Side-chain swaps in a nanobody against S-adenosylmethionine decarboxylase proenzyme

A binder at this site had to cover proline-rich loops, pair with exposed backbone and accommodate nearby acidic and basic side chains. The target was S-adenosylmethionine decarboxylase proenzyme from the Patescibacteria group, and the binder was a 121-residue nanobody. All structures and effects on binding were a prediction model's estimates, presumably reasonable but never measured.

Target sequence: MITQRFHYIFDAWGISPKNLNNKKLVDSLLKDVSKICKMRIIGGPLVVQGMEYNPGISGFCIIDFSHISIHTFSGPGEVCVDIFSCKPFNPEEVKKYLLKKLKVKAKNLFFFQVNYPSRR

Starting nanobody: DVQLQESGGGSVQAGGSLTLSCTASGLDSDISSVGWYRQAPGKERELIATILSSGDTYYKDSVQGRFIITRDNTGDNTKSTVTLQMNRLKPEDTAVYYCNTWRGFGRPGTWGQGTRVTVSS

Computed backbone of the complex, before any changes:
């Protein structure tokens, strides 16, 4: 049996740094993305402050179909969202949410599906 | 390769001002952001100010209102000068100051030698 893997990375940049060092933002992103994917958080969220040499917030949760991680980088004004799931979800809905929530233009957000090698 | 050169360090009395400069060269066409870091003796290096290509800035709370980061993009699109104006300096601002760019998602590039700032009381 081969388990399907739906693994997307969302990179957003050019975000005003003002609020990226904000645990509440990352907590709400985890909860909202989980809901958009129609998945339930069963572990966490864990939300922690980054070190002074790399300021930002890191968040992680276990969803009923694997995990979501989110990192903000308040220095360069960037956010990374990583969704790994064995259940399909619509990345365009996640993108639409992120564009609105993070107040970024479409040209400043990219997502990519991770392609895994075939198995015999 | 991007090359970064810091200058402008020195000694001042508390309450004084200094201006640091960072010249970035070897860019393809632009830099998305440049950050100023500092490292005091016995402490970890810390990010204190950033300027994005958009002009948006970040300041660590301890320097907010005293330090001003600006970016000069005039003329040469392969070079950029980023300036850190440091006002109302305190002895706690004594450190080696570094500039750097990001290699992607919060990872700064290779560190140079920096420029030393000493603030005497």
């Amino acid at each position: 049996m081969i388990t399907q893997r739906f693994h997307y990375i969302f990179d957003a940049w050019g975000i005003s740094p003002k609020n990226l060092n904000n645990k509440k933002l990352v907590d709400s992103l985890l909860k909202d993305v989980s809901k958009i994917c129609k998945m339930r958080i069963i572990g966490g969220p864990l939300v922690v402050q980054g070190m002074e040499y790399n300021p930002g917030i890191s968040g992680f949760c276990i969803i009923d179909f694997s995990h979501i991680s989110i990192h903000t980088f308040s220095g360069p004004g960037e956010v990374c969202v990583d969704i790994f799931s064995c259940k399909p979800f619509n990345p365009e809905e996640v993108k639409k949410y992120l564009l609105k929530k993070l107040k970024v233009k479409a040209k400043n957000l990219f997502f990519f599906q991770v392609n895994y090698p075939s198995r015999r | 390769d991007v090359q970064l050169q810091e200058s402008g360090g020195g000694s001042v009395q508390a309450g004084g001002s200094l201006t640091l400069s960072c010249t970035a060269s070897g860019l393809d066409s632009d830099i998305s952001s440049v950050g100023w870091y500092r490292q005091a003796p016995g402490k970890e290096r810390e990010l204190i100010a950033t300027i994005l290509s958009s002009g948006d800035t970040y300041y660590k709370d301890s320097v907010q209102g005293r330090f001003i980061i600006t970016r000069d993009n005039t003329g040469d699109n392969t070079k950029s000068t980023v300036t850190l104006q440091m006002n109302r300096l305190k002895p706690e601002d004594t450190a080696v100051y570094y500039c750097n760019t990001w290699r992607g998602f919060g990872r700064p590039g290779t560190w140079g030698q920096g420029t030393r700032v000493t603030v005497s009381s």

Numbering ran sequentially along each chain, without an antibody scheme, and residues are the binder's unless labelled as the target's. Each variant was made from the template, meaning the best design so far.

(1) L52F and Y58R altered the CDR2 loop, where L52 lay against target P17 and P76, and Y58 against target P17. These swaps sharply lowered predicted affinity. The variant could not be placed reliably on the target, so neither swap could be singled out.

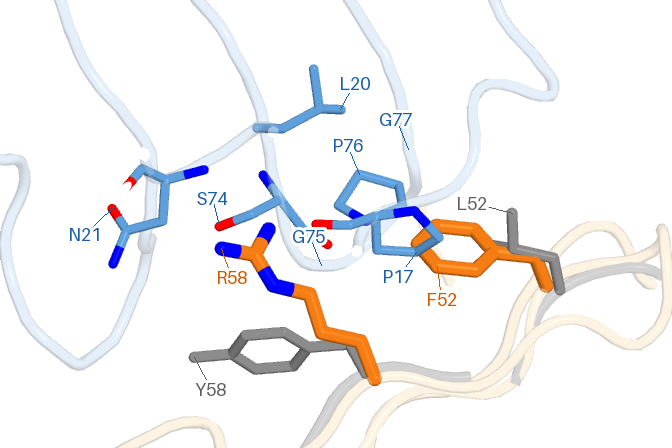
L52F and Y58R are overlaid on the template's pose near target P17 and P76, with old side chains gray, new ones orange and target residues blue. In every panel, a dashed line is a polar contact in that particular model; the discussion ignores those that don't recur across predictions.

(2) F105Y and G106S changed CDR3. F105 rested on target D11, F73, E78, V79 and C80, while G106 only grazed the surface. What followed was a large impairment of predicted binding. No dependable pose emerged; burying a new hydroxyl or losing glycine's flexibility may have been costly.

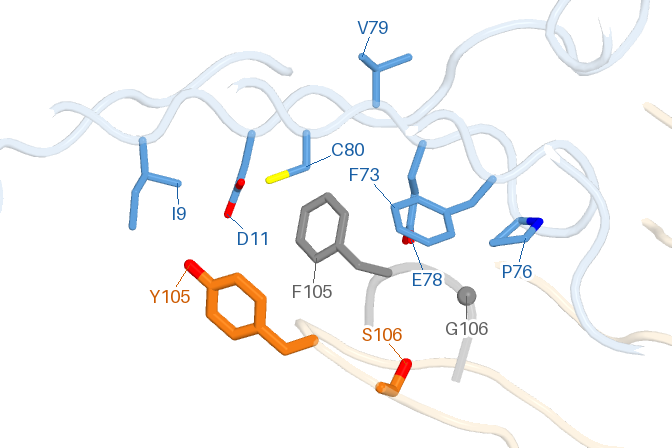
F105Y and G106S are overlaid on the template's pose near target D11, F73 and E78.

(3) T57I replaced a threonine that brushed target P17, and F105D removed the ring lying on target D11, F73 and E78. Following these swaps, the complex was predicted to be far less stable. Its geometry was uncertain, but aspartate would plausibly repel the two target carboxylates.

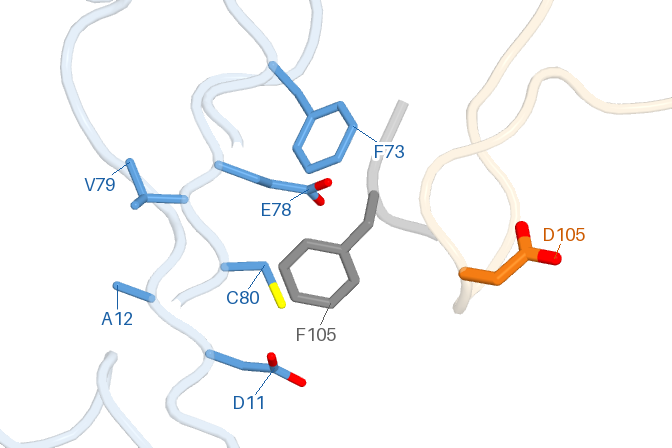
F105D is overlaid on the template's pose near target D11, F73 and E78.

(4) T50F replaced a threonine hydrogen-bonded to the backbone of target G75, and L52Y enlarged the leucine against target P17 and P76. In their presence, modelled binding appeared greatly diminished. No clear placement was found, perhaps because two aromatic rings crowded a closely fitted patch.

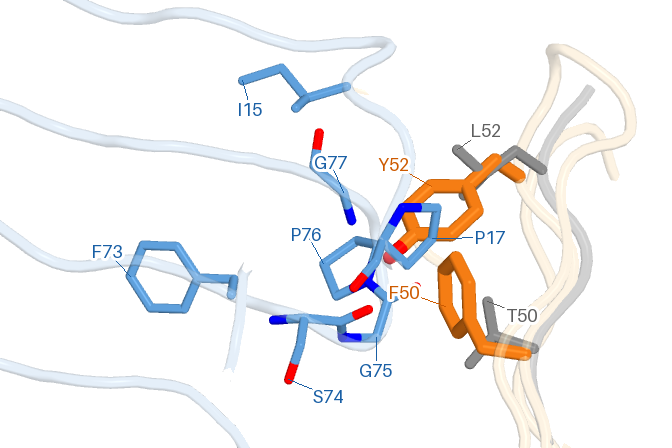
T50F and L52Y are overlaid on the template's pose near target P17, G75 and P76.

(5) Y58R removed the ring on target P17, while G104A added a methyl group where glycine skimmed target E78. All told, the variant was predicted to bind much more weakly. Its contacts could not be established, although Y58R was shared with variant 1.

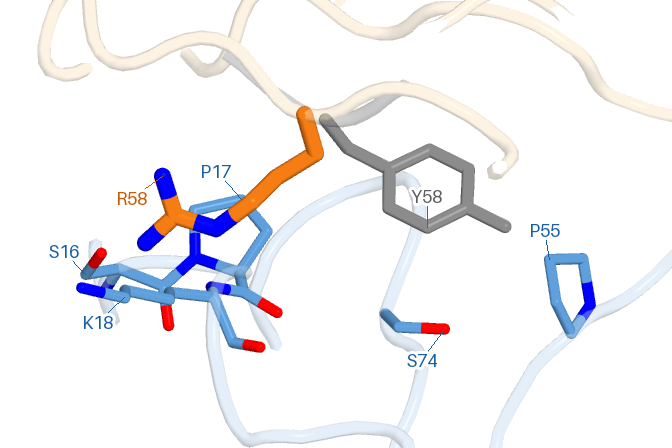
Y58R is overlaid on the template's pose near target P17 and K18.

(6) S33R changed a CDR1 serine in marginal contact with target P76, and Y58R again replaced the tyrosine on target P17. The pair lowered computed affinity steeply. No trustworthy pose resulted, but arginine at 58 may have brought positive charge too near target K18.

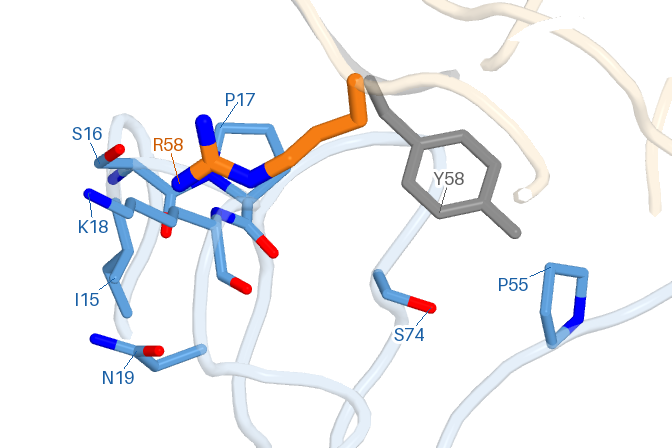
Y58R is overlaid on the template's pose near target S16, P17 and K18.

(7) T50N altered the hydrogen-bond partner of target G75, and Y58V shortened the side chain on target P17. The predicted consequence was severely impaired binding. The arrangement was unresolved; asparagine, although polar, may not have reproduced threonine's geometry.

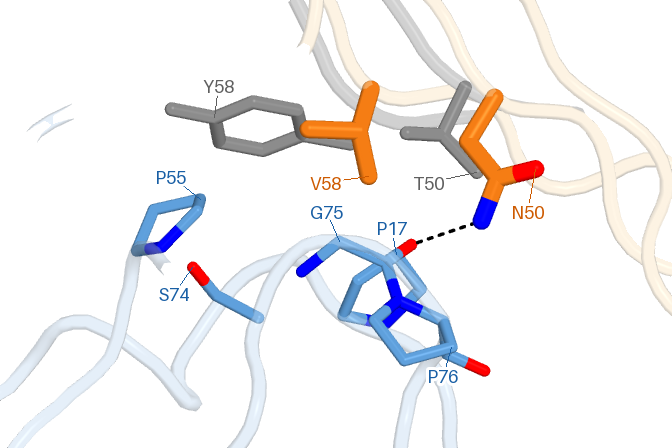
T50N and Y58V are shown with target P17, P55 and G75.

(8) D56S changed a residue that grazed target S16 and P17, and F105I replaced the ring spanning target D11, F73 and E78 through C80. Afterwards, the modelled complex was about equally stable, and the template was retained. S56 remained peripheral, while I105 kept target D11, F73 and E78 but lost V79 and C80. A nonpolar side chain apparently could serve here without being aromatic.

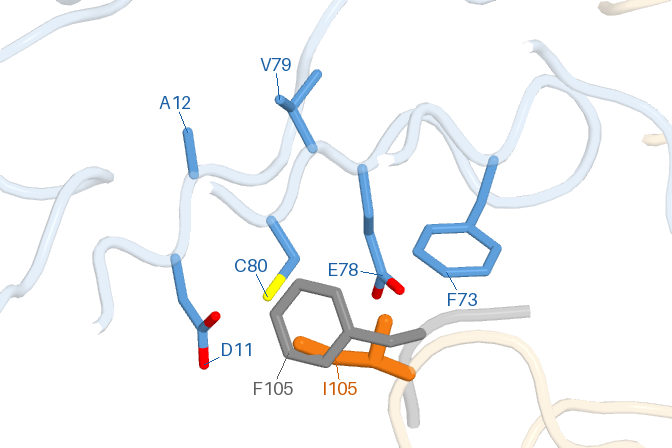
F105I is shown with target D11, F73 and E78.

(9) L52V trimmed the leucine on target P17 and P76, and D56Y enlarged the residue skirting target S16 and P17. With these swaps, predicted binding appeared diminished. No reliable pose was obtained, but valine may have been too short to span both prolines.

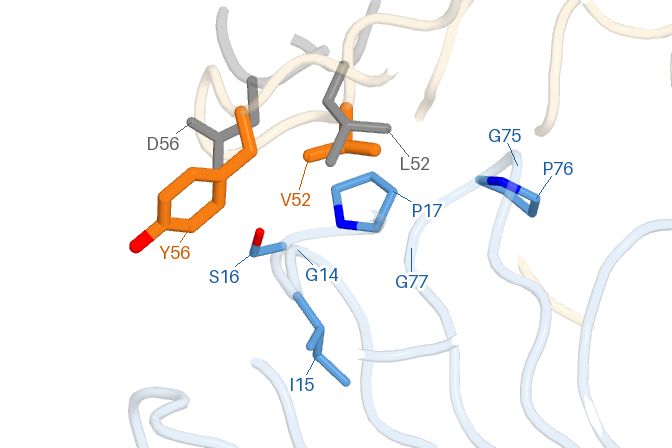
L52V and D56Y are shown with target S16, P17 and P76.

(10) S33A and T57Y replaced residues that scarcely reached target P76 and P17, respectively. Overall, the variant was predicted to bind more strongly, and it became the template. A33 now sat against target P76, whereas Y57 only brushed target P17 and K18. A methyl group plausibly suited the proline ring better than a hydroxyl, although the swaps were not tested separately.

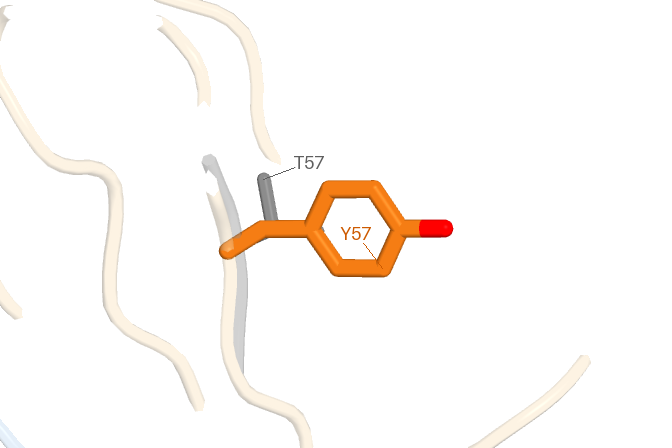
T57Y is shown, with no target residue close enough to be drawn.

(11) L52W enlarged the leucine against target P17 and P76, and Y57N replaced the tyrosine at the edge of target P17 and K18. These swaps greatly reduced expected affinity. The binder had no well-defined position, consistent with an indole being too bulky at 52.

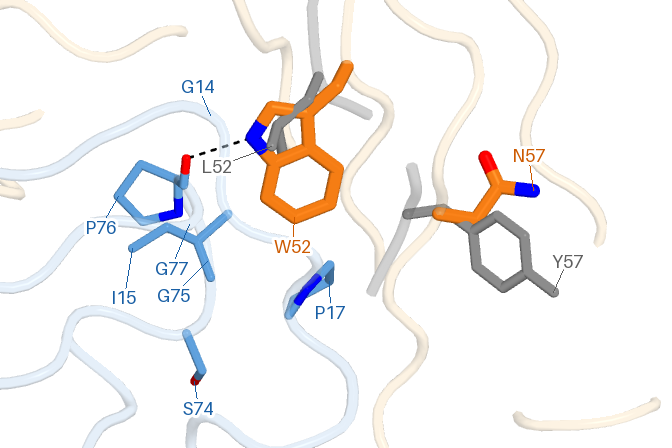
L52W and Y57N are shown with target G14, P17 and P76.

(12) L52Y replaced the same leucine on the target prolines, and D56N neutralized an aspartate that now rested on target S16. A large impairment of computed binding followed. No credible pose was found. Every aromatic residue tried at 52 had accompanied a steep loss, suggesting limited room.

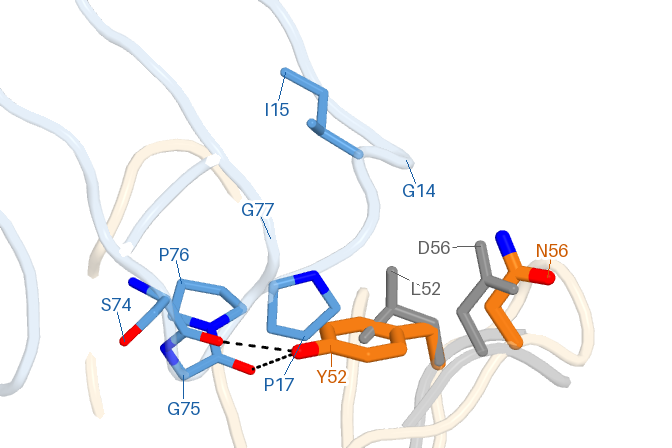
L52Y and D56N are shown with target P17, G75 and P76.

(13) T50R replaced the threonine bonded to target G75, and Y58G removed a ring that now covered target P17, P55 and S74. Following these swaps, the predicted complex was much less stable. New contacts were indeterminate, but the hydrogen bond and the ring's packing were probably both forfeited.

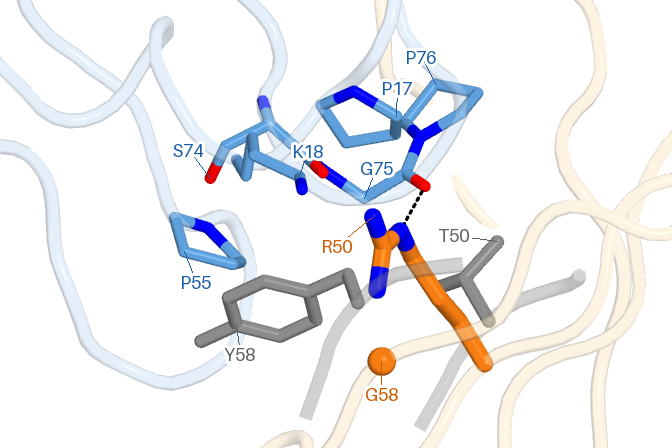
T50R and Y58G are shown with target P17, P55, S74 and G75.

(14) A33L enlarged the alanine on target P76, and F105R replaced the ring on target D11 and E78. In their presence, modelled binding appeared far weaker. The pose was uncertain. Leucine may have been too large, or arginine a poor substitute for nonpolar packing despite the nearby acids.

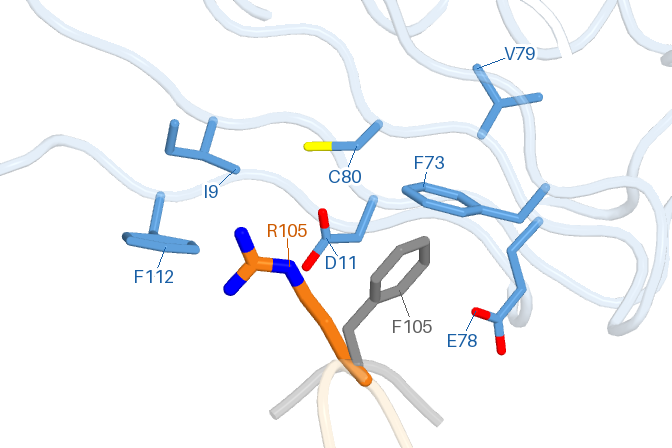
F105R is overlaid on the template's pose near target D11, F73 and E78.

(15) Y58R replaced the tyrosine on target P17, P55 and S74, and G104N changed the glycine grazing target E78. All told, the variant was expected to bind far more weakly. It could not be positioned with confidence. Similar losses with different partner swaps increasingly implicated the arginine.

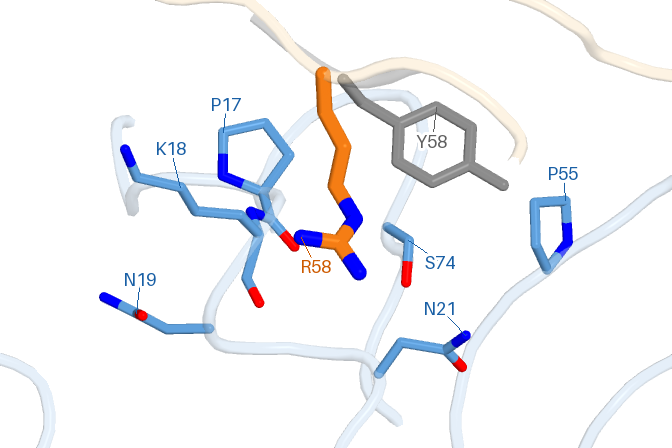
Y58R is overlaid on the template's pose near target P17, K18 and P55.

(16) S32R lengthened a CDR1 serine that just reached target E78, and Y58D put an acid in place of the ring on target P17, P55 and S74. The pair raised predicted affinity, and the variant became the template. R32 lay against target W13, and D58 against target P17 and K18. Elsewhere, R45 gained a backbone-to-backbone hydrogen bond with target Y53, Y57 gained a backbone hydrogen bond to target K18, and T50 met target P17. Charge complementarity near the lysine and arginine packing against the indole may both have contributed.

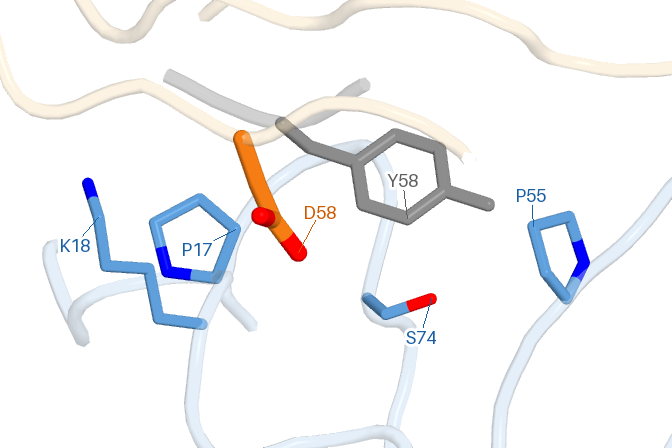
Y58D is shown with target P17, K18, P55 and S74.

(17) R32V shortened the arginine on target W13, and D58R reversed the charge beside target P17 and K18. The result was greatly impaired binding in the model. V32 lost the tryptophan and only skimmed target P76 and E78, while R58 still touched target P17 and K18. Y57 traded its hydrogen bond to target K18 for packing, and F105 lost target E78. Repulsion from the lysine and loss of the indole contact were both plausible causes.

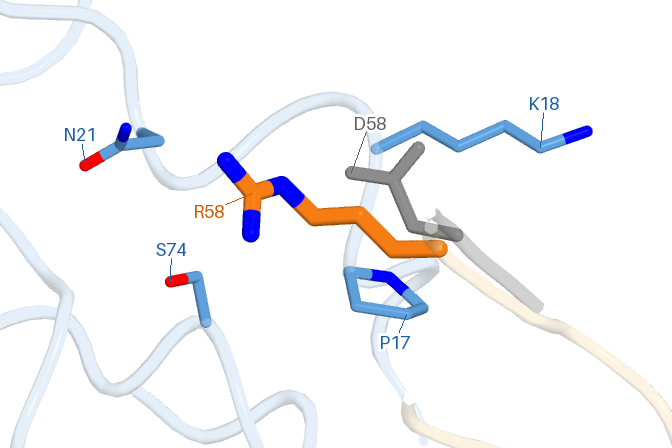
D58R is shown with target P17, K18, N21 and S74.

(18) T50A truncated the threonine that touched target P17 and hydrogen-bonded to target G75, and D56N changed a residue on the fringe of target S16 and P17. After these swaps, the computed complex was far less stable. No dependable pose remained. Loss of the threonine hydroxyl seemed the likelier cause, since variant 8 had tolerated an uncharged residue at 56.

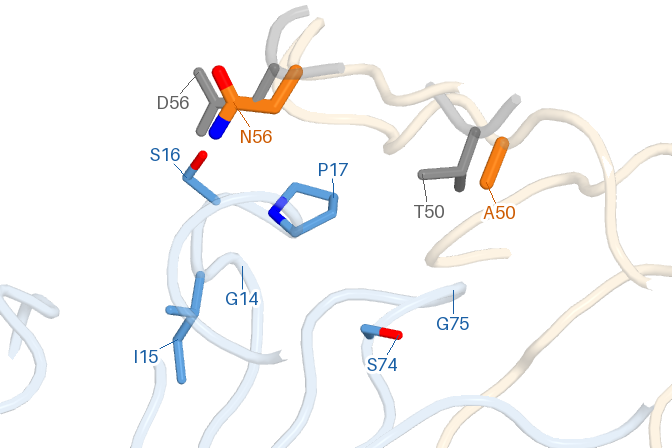
T50A and D56N are shown with target S16, P17 and G75.

Variant 16 was the best design overall, carrying S32R, S33A, T57Y and Y58D. It was predicted to bind far better than the starting nanobody, with moderate confidence in the modelled interface.

Final nanobody: DVQLQESGGGSVQAGGSLTLSCTASGLDSDIRAVGWYRQAPGKERELIATILSSGDYDYKDSVQGRFIITRDNTGDNTKSTVTLQMNRLKPEDTAVYYCNTWRGFGRPGTWGQGTRVTVSS

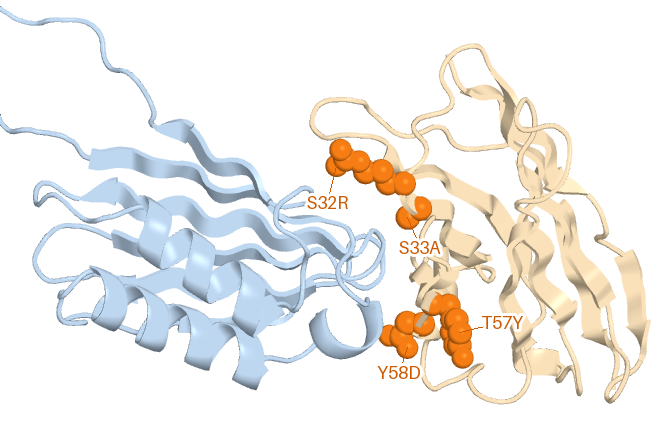
The final complex is shown with the target pale blue, the binder pale orange and the side chains that differ from the start as orange spheres.

The predictions favored compact side chains around target P17, G75 and P76: threonine at 50 for its hydrogen bond, leucine at 52 across the prolines and alanine at 33, alongside the unchanged W102. They also favored a nonpolar residue at 105, phenylalanine or isoleucine, and the combination of arginine at 32 against target W13 with aspartate at 58 beside target K18. Y57 bonded through its backbone, leaving its side chain's role unclear. The framework, never varied, supplied backbone hydrogen bonds from R45 and L47 to target Y53 and E52, and a salt bridge from K60 to target E52.

The predictions disfavored arginine at 58, every tested replacement of T50 or L52, and charged residues at 105. Because all swaps came in pairs, these preferences remained inferences, firmest where an outcome recurred with different partners.